Engineer: The target is a BTB domain-containing protein from Aspergillus.

Target sequence: MDSEFSKCLSSPLFTFVVGQERKEITVHSRPLANLSSPLNNLMNGKMQEANRRQADWSGVEEMTFVLLCEYAYTRDYTPPLCSKREIPQPPAETEDNIGKAEQASDQASNAATDAATEQETAAVSDAPAEPETPTEPEIVDELKAEATPEAEQSSTHFSGHTLPYREKSIWTQHLQDKFKTLSVQYTNSHNCALSARKDVFAPKGNSHPWEDFTPVFLGHAKLYILADKYCILPLADLVLYKLETTLAKFNLCEENISDVIELIRFSYQWTRPNDALRLLITTYVVSVLGQIGENTEFQELLMDGGFFVLDLWQMMWC

Starting minibinder: MSKAEIFSEQFKKLYKEDPNLKKLFEMYSRDNISDFSPEEKEEFAKLQKEFSELFLSAFLDFLR

A model of the two together, with the target as the first chain:
């Protein structure tokens, strides 16, 4: 009797050429081929790729492919990492605010370059500044957590200013409850096996406004699109669960609304009507309408129209 | 009644009374959107654009 792991180790190798840099990544074929019939046909069928033991996946980013492989070998995957954006600093002077200083939205511009000019003369950042002074004020109590600064990153703190929810009514509570209901559904579907290995694979929310979650959201969404294309339904469902959990833990602030908007735009570009990713996104968006509704970029998204606005209206109306 | 509830009721009323809005969502509910004729695609796109403008206008009034 041979274990599945032993069969994977003995399976023939196969090489994927991925990304714009055309990096070659060679893997055992069985872990991927077992994920779906389309992948099995690609790697073991009569196609040219199977004979050459190679597939041209230059349209698939290396990171997305690595996540697929992680799932193939472990049946889970590590959430993508956030990056850093540049945000104007509060009173305490910036410590290491250099050229990327205002890449508070990198898309905002690469003025960073030019700002770069001053960047490297910066200077003397005070390395031991363990973060700014901890407590300068004591914020209310938000917590009993007490004034400990940042409470030591106690598990629920967000260091920025979350957007307030402007209209609180029975109806807007109903919209928020739709997302809670969806969250419960996903949790119930993924409860036991995932929780046993949670530290490495657990989706996390943001703790600071300078954490740019666009790569987190798009890393998940790109994996969802790849899984859907190759009919890897359990992976597509796992991705929706991790993305939902990330959204549920996401602290909205002025600096990061664009991260959500990028997720919406990408998802609607690459899915068809009635896709489960669209349902997740519209259910989330209606739950946060009171926080993001006045944002200009969101209003521009509404003006662009398309299926998103139709789905949003349908979710709100019902 | 909150502003949000008023906004929701205004849109329900528009859906019942506006034939263009009703047509738009009837077309959106079809299983065969990808098979629309060129005339249907043009009409659908026109109705989508008109709806986006109406929705944004009503949404901005709600925020006020």
């Amino acid at each position: 009797m041979d274990s599945e792991f032993s069969k994977c180790l003995s399976s023939p190798l196969f090489t994927f050429v991925v990304g714009q840099e055309r990096k070659e990544i060679t893997v055992h074929s069985r872990p991927l081929a077992n994920l779906s019939s389309p992948l099995n046909n690609l790697m073991n069928g009569k196609m040219q790729e199977a004979n050459r033991r190679q597939a041209d996946w230059s349209g698939v980013e290396e990171m997305t492919f690595v996540l697929l492989c992680e799932y193939a070998y472990t049946r889970d995957y590590t959430p993508p990492l956030c990056s850093k954006r540049e945000i104007p600093q509060p009173p305490a002077e910036t410590e290491d605010n250099i050229g990327k200083a205002e890449q508070a939205s990198d898309q905002a511009s690469n003025a960073a370059t030019d700002a770069a000019t001053e960047q490297e003369t910066a200077a003397v950042s005070d390395a031991p500044a363990e973060p700014e002074t901890p407590t300068e004020p004591e914020i209310v109590d938000e917590l009993k957590a007490e004034a400990t600064p940042e409470a030591e990153q106690s598990s629920t703190h967000f260091s920025g200013h979350t957007l307030p929810y402007r209209e609180k009514s029975i109806w807007t509570q109903h919209l928020q409850d739709k997302f809670k209901t969806l969250s419960v559904q996903y949790t119930n579907s993924h409860n036991c096996a995932l929780s046993a290995r949670k530290d490495v694979f657990a989706p996390k929310g943001n703790s600071h406004p300078w954490e740019d979650f666009t790569p987190v959201f798009l890393g998940h969404a790109k994996l969802y699109i790849l899984a859907d294309k190759y009919c890897i339904l359990p992976l597509a469902d796992l991705v929706l669960y991790k993305l939902e959990t990330t959204l549920a833990k996401f602290n909205l602030c002025e600096e990061n609304i664009s991260d959500v908007i990028e997720l919406i735009r990408f998802s609607y570009q690459w899915t068809r009507p009635n896709d489960a990713l669209r349902l997740l996104i519209t259910t989330y968006v209606v739950s946060v309408l009171g926080q993001i509704g006045e944002n200009t970029e969101f209003q521009e998204l509404l003006m662009d129209g398309g299926f998103f606005v139709l789905d949003l209206w349908q979710m709100m109306w019902c | 009644m909150s502003k949000a509830e008023i906004f929701s009721e205004q849109f329900k009323k528009l859906y019942k009374e506006d034939p263009n809005l009703k047509k738009l969502f009837e077309m959106y509910s079809r299983d065969n959107i990808s098979d629309f004729s060129p005339e249907e695609k043009e009409e659908f796109a026109k109705l989508q654009k008109e709806f986006s403008e109406l929705f944004l206008s009503a949404f901005l009034d709600f925020l006020r």

Analyst: All structures and binding outcomes here are computed predictions, not measurements.

Engineer: Does changing the binder's Y to W at position 15 and S to Q at position 52 weaken the interaction?

Analyst: Yes, it is predicted to weaken, so the starting design remains the template. Y15, in the binder's first helix, rests against target W317, while S52, in the third, grazes the stretch from L302 to V309. The variant cannot be placed reliably. Either larger side chain might crowd the interface.

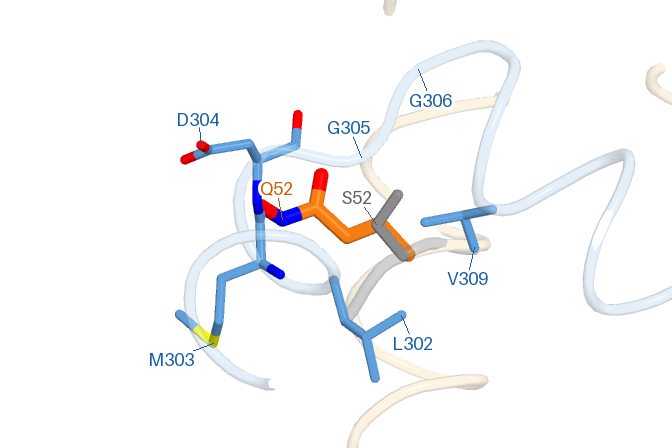
S to Q at binder position 52 near target L302, M303 and V309, with the old side chain gray, the new one orange and target residues blue. The close-ups each come from a single predicted structure, whose polar contacts are dashed; the discussion ignores those that don't recur across predictions.

Engineer: Are Y to E at position 28 and L to S at position 63 likely to hurt?

Analyst: Yes, predicted binding falls sharply, and the template stays. Y28, in the second helix, covers target F307, L310 and Q314 and hydrogen-bonds to D311. L63 lies against target G293 and E294. No dependable pose emerges, but both replacements remove nonpolar surface, and glutamate could repel D311.

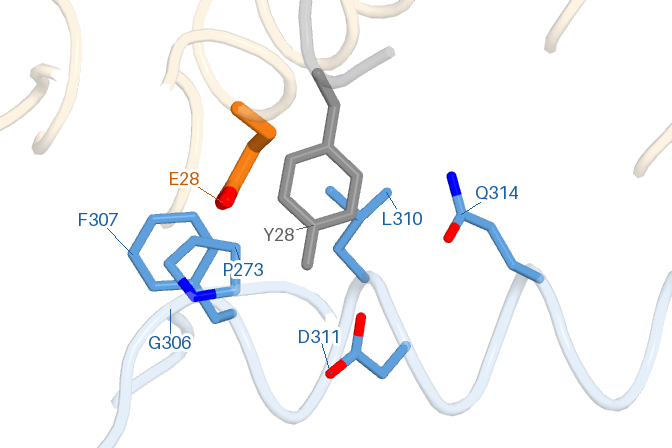
Y to E at binder position 28, beside target F307, L310, D311 and Q314.

Engineer: Does Q to T at position 48 leave binding intact?

Analyst: Yes, and the predicted improvement is large, making this the new template. Q48, in the third helix, leans on target F307. T48 instead nestles against G305, G306 and L310 and hydrogen-bonds to the G306 backbone. Glycines leave the backbone accessible, which probably suits a short side chain offering both a hydroxyl and a methyl. Binder Y28 also gains a hydrogen bond to target Q314, and binder I33 reaches target P273.

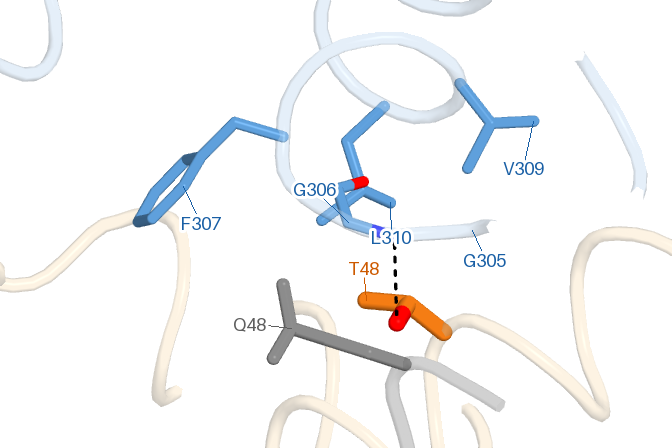
Q to T at binder position 48, beside target G305, G306 and L310.

Engineer: Does I to M at position 33 weaken the interaction?

Analyst: No, it is essentially unaffected in the prediction, so I33 stays. Both side chains reach from a binder loop to target P273 and F307, suggesting that their exact shape matters little.

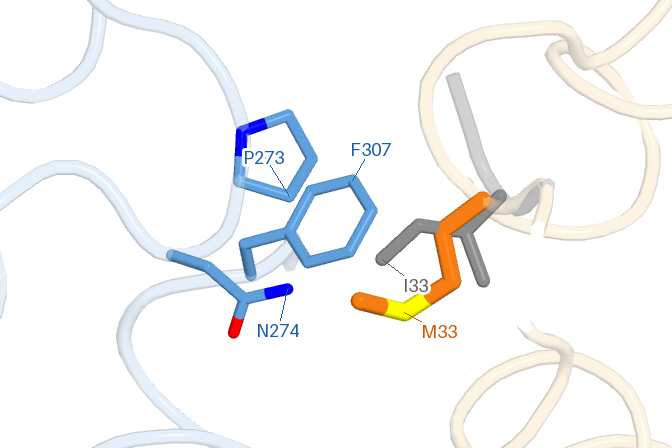
I to M at binder position 33, beside target P273 and F307.

Engineer: Is F to L at position 55 likely to hurt?

Analyst: Yes, binding is expected to suffer, and F55 stays. From the third helix, its ring meets a hydrophobic patch of target L302, V309, L312, W313 and M316. Leucine reaches only W313, so it seems too small to fill the space.

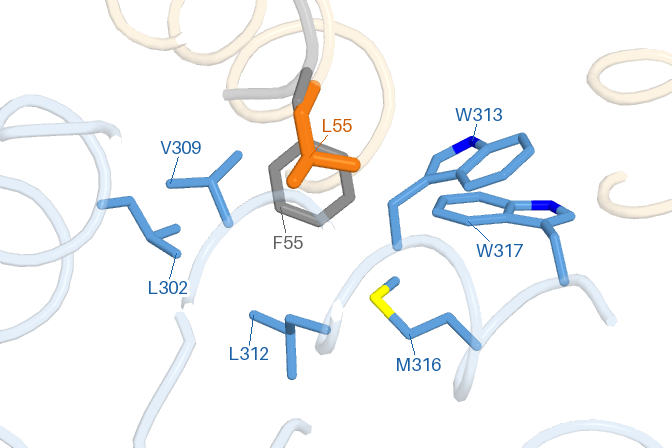
F to L at binder position 55, beside target L302, V309, L312, W313 and M316.

Engineer: Does R to W at position 64 leave binding intact?

Analyst: Yes, predicted binding hardly moves, and the template is unchanged. The terminal arginine has no stable partner, whereas tryptophan lies against target R166, G293 and E294. However, binder F62 loses target E167 and binder L63 loses G293, which may cancel any gain.

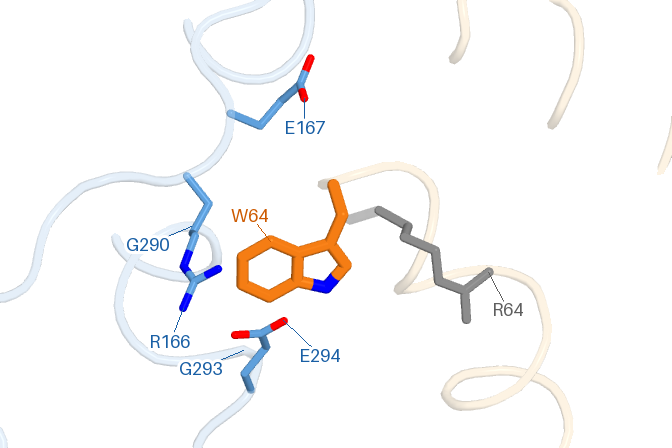
R to W at binder position 64, beside target R166, G293 and E294.

Engineer: Do I to L at position 33 and F to E at position 44 weaken the interaction?

Analyst: Yes, greatly, according to the prediction, so neither is kept. The template's I33 touches target P273 and F307, and F44, in the third helix, covers F307 and L310. The variant has no convincing pose. A charge against that nonpolar surface is the likelier problem, though the pairing leaves this unproven.

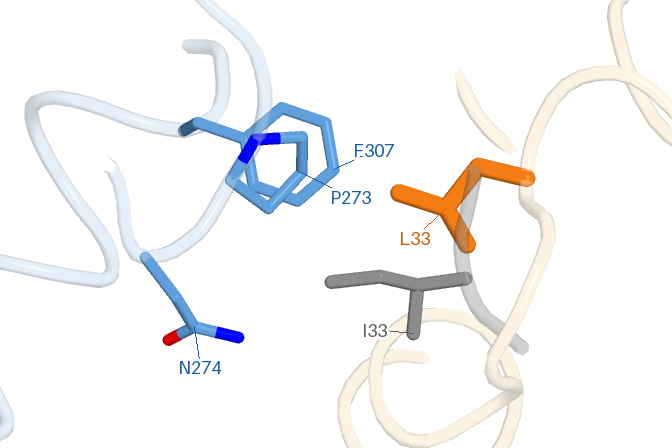
I to L at binder position 33, beside target P273 and F307.

Engineer: Is I to T at position 33 likely to hurt?

Analyst: No, predicted binding stays about level, and the template stands. The smaller, more polar threonine retains target F307 but lets go of P273, so that contact appears dispensable.

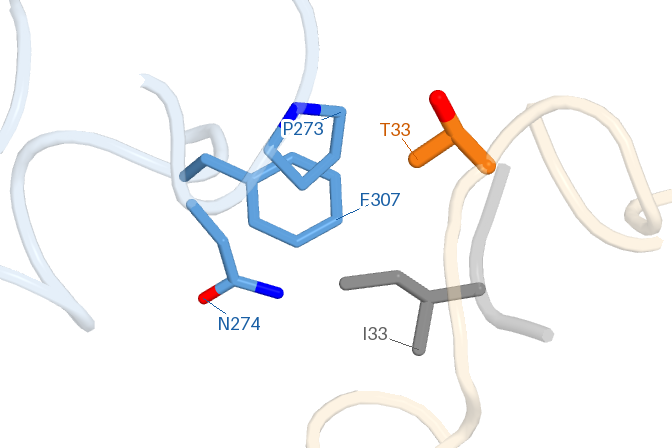
I to T at binder position 33, beside target P273 and F307.

Engineer: Do S to Y at position 8 and F to L at position 62 leave binding intact?

Analyst: Yes, and they are predicted to improve it, so both enter the template. In the first helix, S8 touches target W317, while Y8 reaches W313 too. Near the binder's end, L62 keeps target W171 but gives up the phenylalanine's contact with E167. An aromatic ring plausibly suits the tryptophans, but the replacements' contributions cannot be separated.

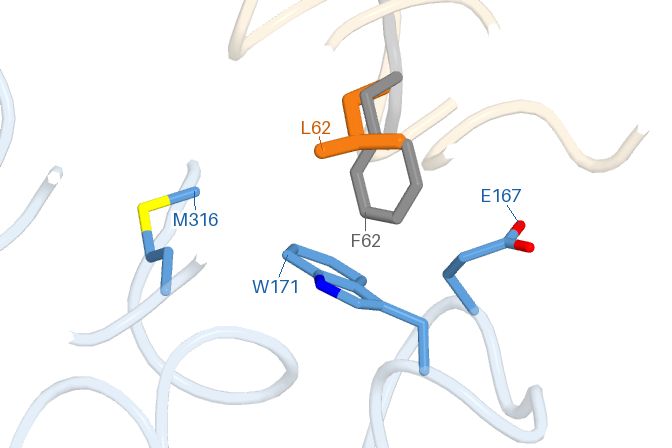
F to L at binder position 62, beside target E167 and W171.

Engineer: Do F to Y at position 11 and L to K at position 62 weaken the interaction?

Analyst: Yes, the modelled interaction is weaker, and both are dropped. In the first helix, Y11 settles against target W313, which F11 only brushes. K62, though, loses the leucine's hold on target W171, and binder A4, F59 and L63 also lose contacts. Trading a hydrophobic side chain for a charged one may loosen this end.

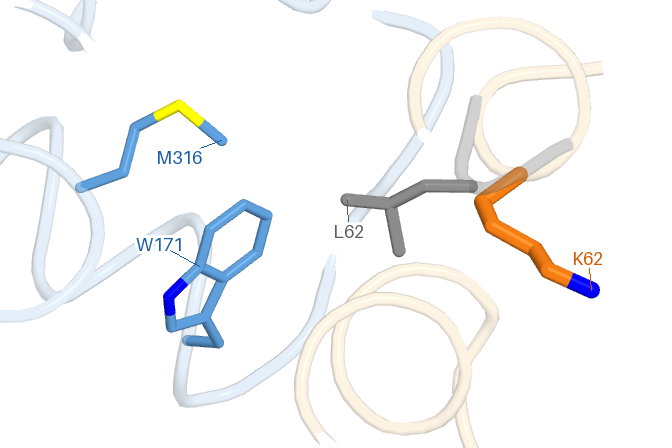
L to K at binder position 62, beside target W171 and M316.

Engineer: Are F to H at position 51 and F to L at position 59 likely to hurt?

Analyst: Yes, the predicted loss is large, and the template holds. Both sit in the third helix, F51 against target V309, L310 and W313, and F59 against L289, G293 and M316. The variant's placement is uncertain. Histidine brings polarity to a hydrophobic patch and leucine reduces bulk, so either could contribute.

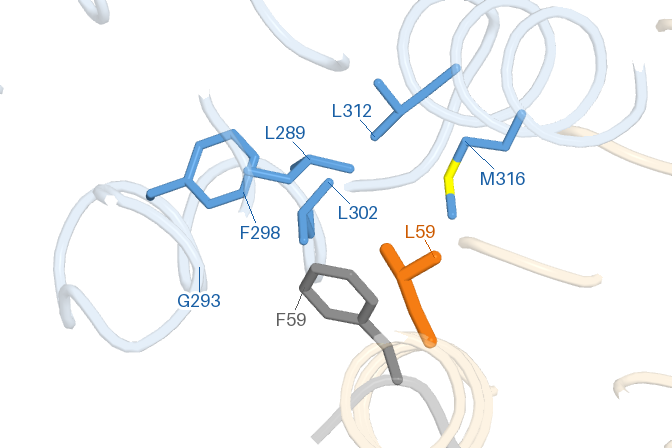
F to L at binder position 59, beside target L289, G293 and M316.

Engineer: Does F to Y at position 55 leave binding intact?

Analyst: No, it severely impairs predicted binding, so F55 stays. Tyrosine holds none of the phenylalanine's hydrophobic contacts steadily. The patch around target L312 and M316 probably has neither room nor a partner for the hydroxyl. Together with the leucine result, this suggests a closely fitted nonpolar pocket.

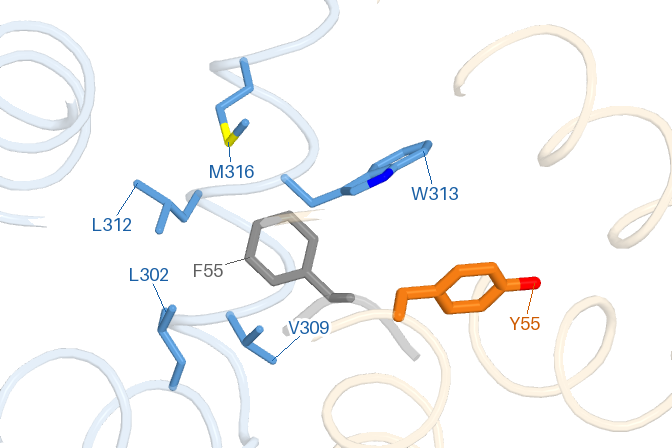
F to Y at binder position 55, beside target L302, V309, L312, W313 and M316.

Engineer: Do S to A at position 52 and F to L at position 59 weaken the interaction?

Analyst: No, it is predicted to tighten, and this becomes the template. A52 gives up the serine's hydrogen bond to the target L302 backbone, keeps M303 and adds V309, a neighbor suited to a methyl group. L59 retains only target L289. Neither earns the credit alone, but leucine being acceptable here points to H51 as the likelier cause of the earlier loss.

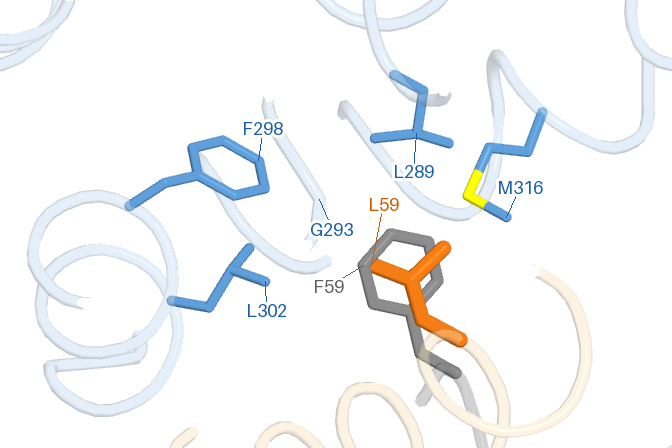
F to L at binder position 59, beside target L289, G293 and M316.

Engineer: Is F to W at position 25 likely to hurt?

Analyst: No, the computed interaction is about the same, and F25 stays. Either ring reaches from the second helix to target L310 and W313, so the extra bulk seems tolerated without finding new partners.

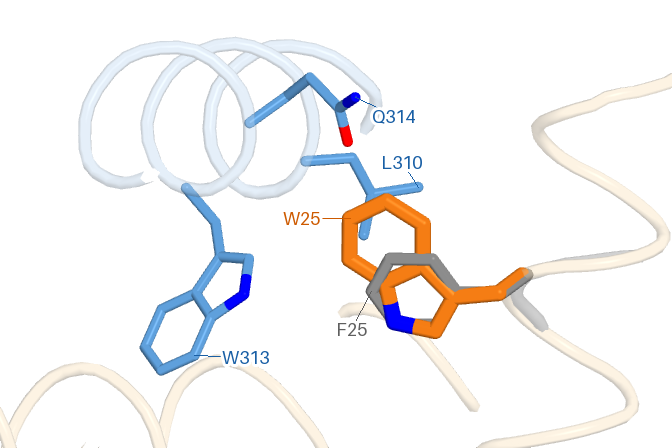
F to W at binder position 25, beside target L310 and W313.

Engineer: Do L to I at position 24 and F to Y at position 44 leave binding intact?

Analyst: No, predicted binding is much worse, and neither is kept. I24, in the second helix, still meets target L310, and Y44 still meets F307 and L310. The contacts do not explain so large a loss.

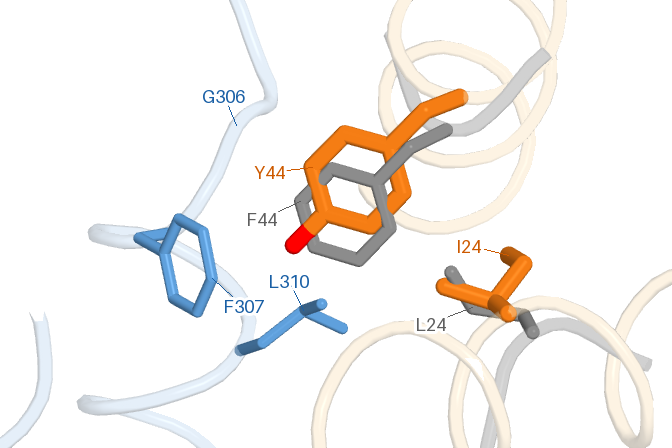
L to I at binder position 24 and F to Y at position 44, beside target F307 and L310.

Engineer: Do L to H at position 56 and L to W at position 59 weaken the interaction?

Analyst: Yes, they are predicted to, so the template keeps both leucines. H56 retains target Q299 and M303 and adds a hydrogen bond to Q299. W59 spreads beyond target L289 to neighbors including W171, F298 and M316, and hydrogen-bonds to the G293 backbone. Yet binder F55 loses target L312, and binder A4 loses W171. The added bulk may disturb the surrounding fit.

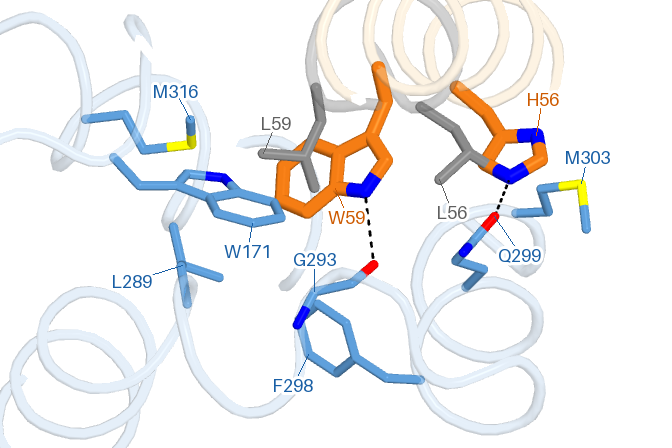
L to H at binder position 56 and L to W at position 59, beside target L289, G293, F298 and Q299.

Engineer: Are F to M at position 44 and T to N at position 48 likely to hurt?

Analyst: Yes, weaker binding is expected, and the template stays. M44 keeps target F307 but loses L310. N48 preserves the hydrogen bond to the target G306 backbone but no longer sits snugly against G305 and G306. Lost packing at either position could be responsible.

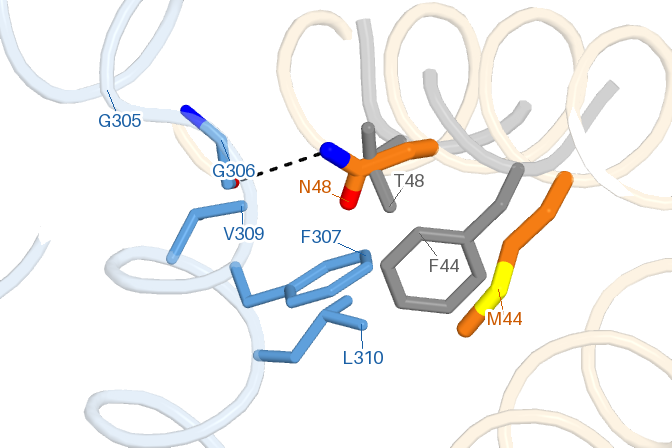
F to M at binder position 44 and T to N at position 48, beside target G305, G306, F307 and L310.

Engineer: Which design is best overall?

Analyst: The last template, predicted to bind far better than the start, with a confidently modelled interface. It carries S to Y at position 8, Q to T at 48, S to A at 52, F to L at 59 and F to L at 62.

Final sequence: MSKAEIFYEQFKKLYKEDPNLKKLFEMYSRDNISDFSPEEKEEFAKLTKEFAELFLSALLDLLR

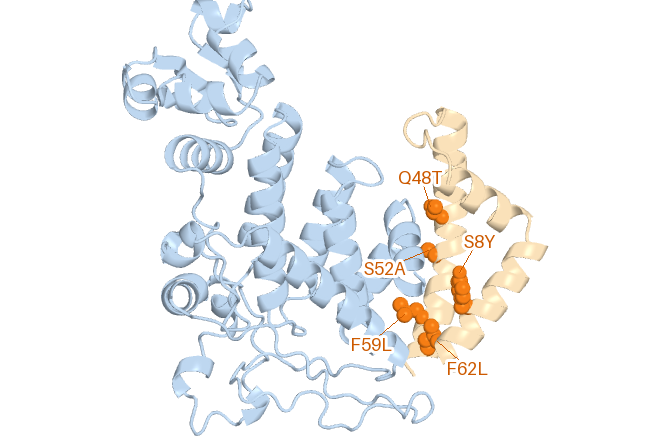
The whole final complex, with the target pale blue, the binder pale orange and side chains that differ from the start as orange spheres.

Engineer: What does this target want from a binder?

Analyst: The predictions favor close nonpolar packing with a few well-placed hydrogen bonds. The clearest evidence supports phenylalanine at binder position 55, in the pocket around target L312 and M316, and threonine at 48, against the target's G305 and G306 loop.

Paired replacements give more tentative support to binder Y28, F44 and F51 around target L310, with Y28 also bonding to D311 and Q314. They likewise favor tyrosine at binder position 8 by target W317, alanine at 52 by V309, and leucines at 59 and 62 by L289 and W171. Binder positions 25, 33 and 64 tolerate the replacements tried.

The predictions argue against shrinking F55 or adding a hydroxyl to it and, less certainly, against charges at 28, 44 or 62 and histidine at 51. Extra contacts alone, as with tryptophan at 59 or 64, do not ensure better predicted binding.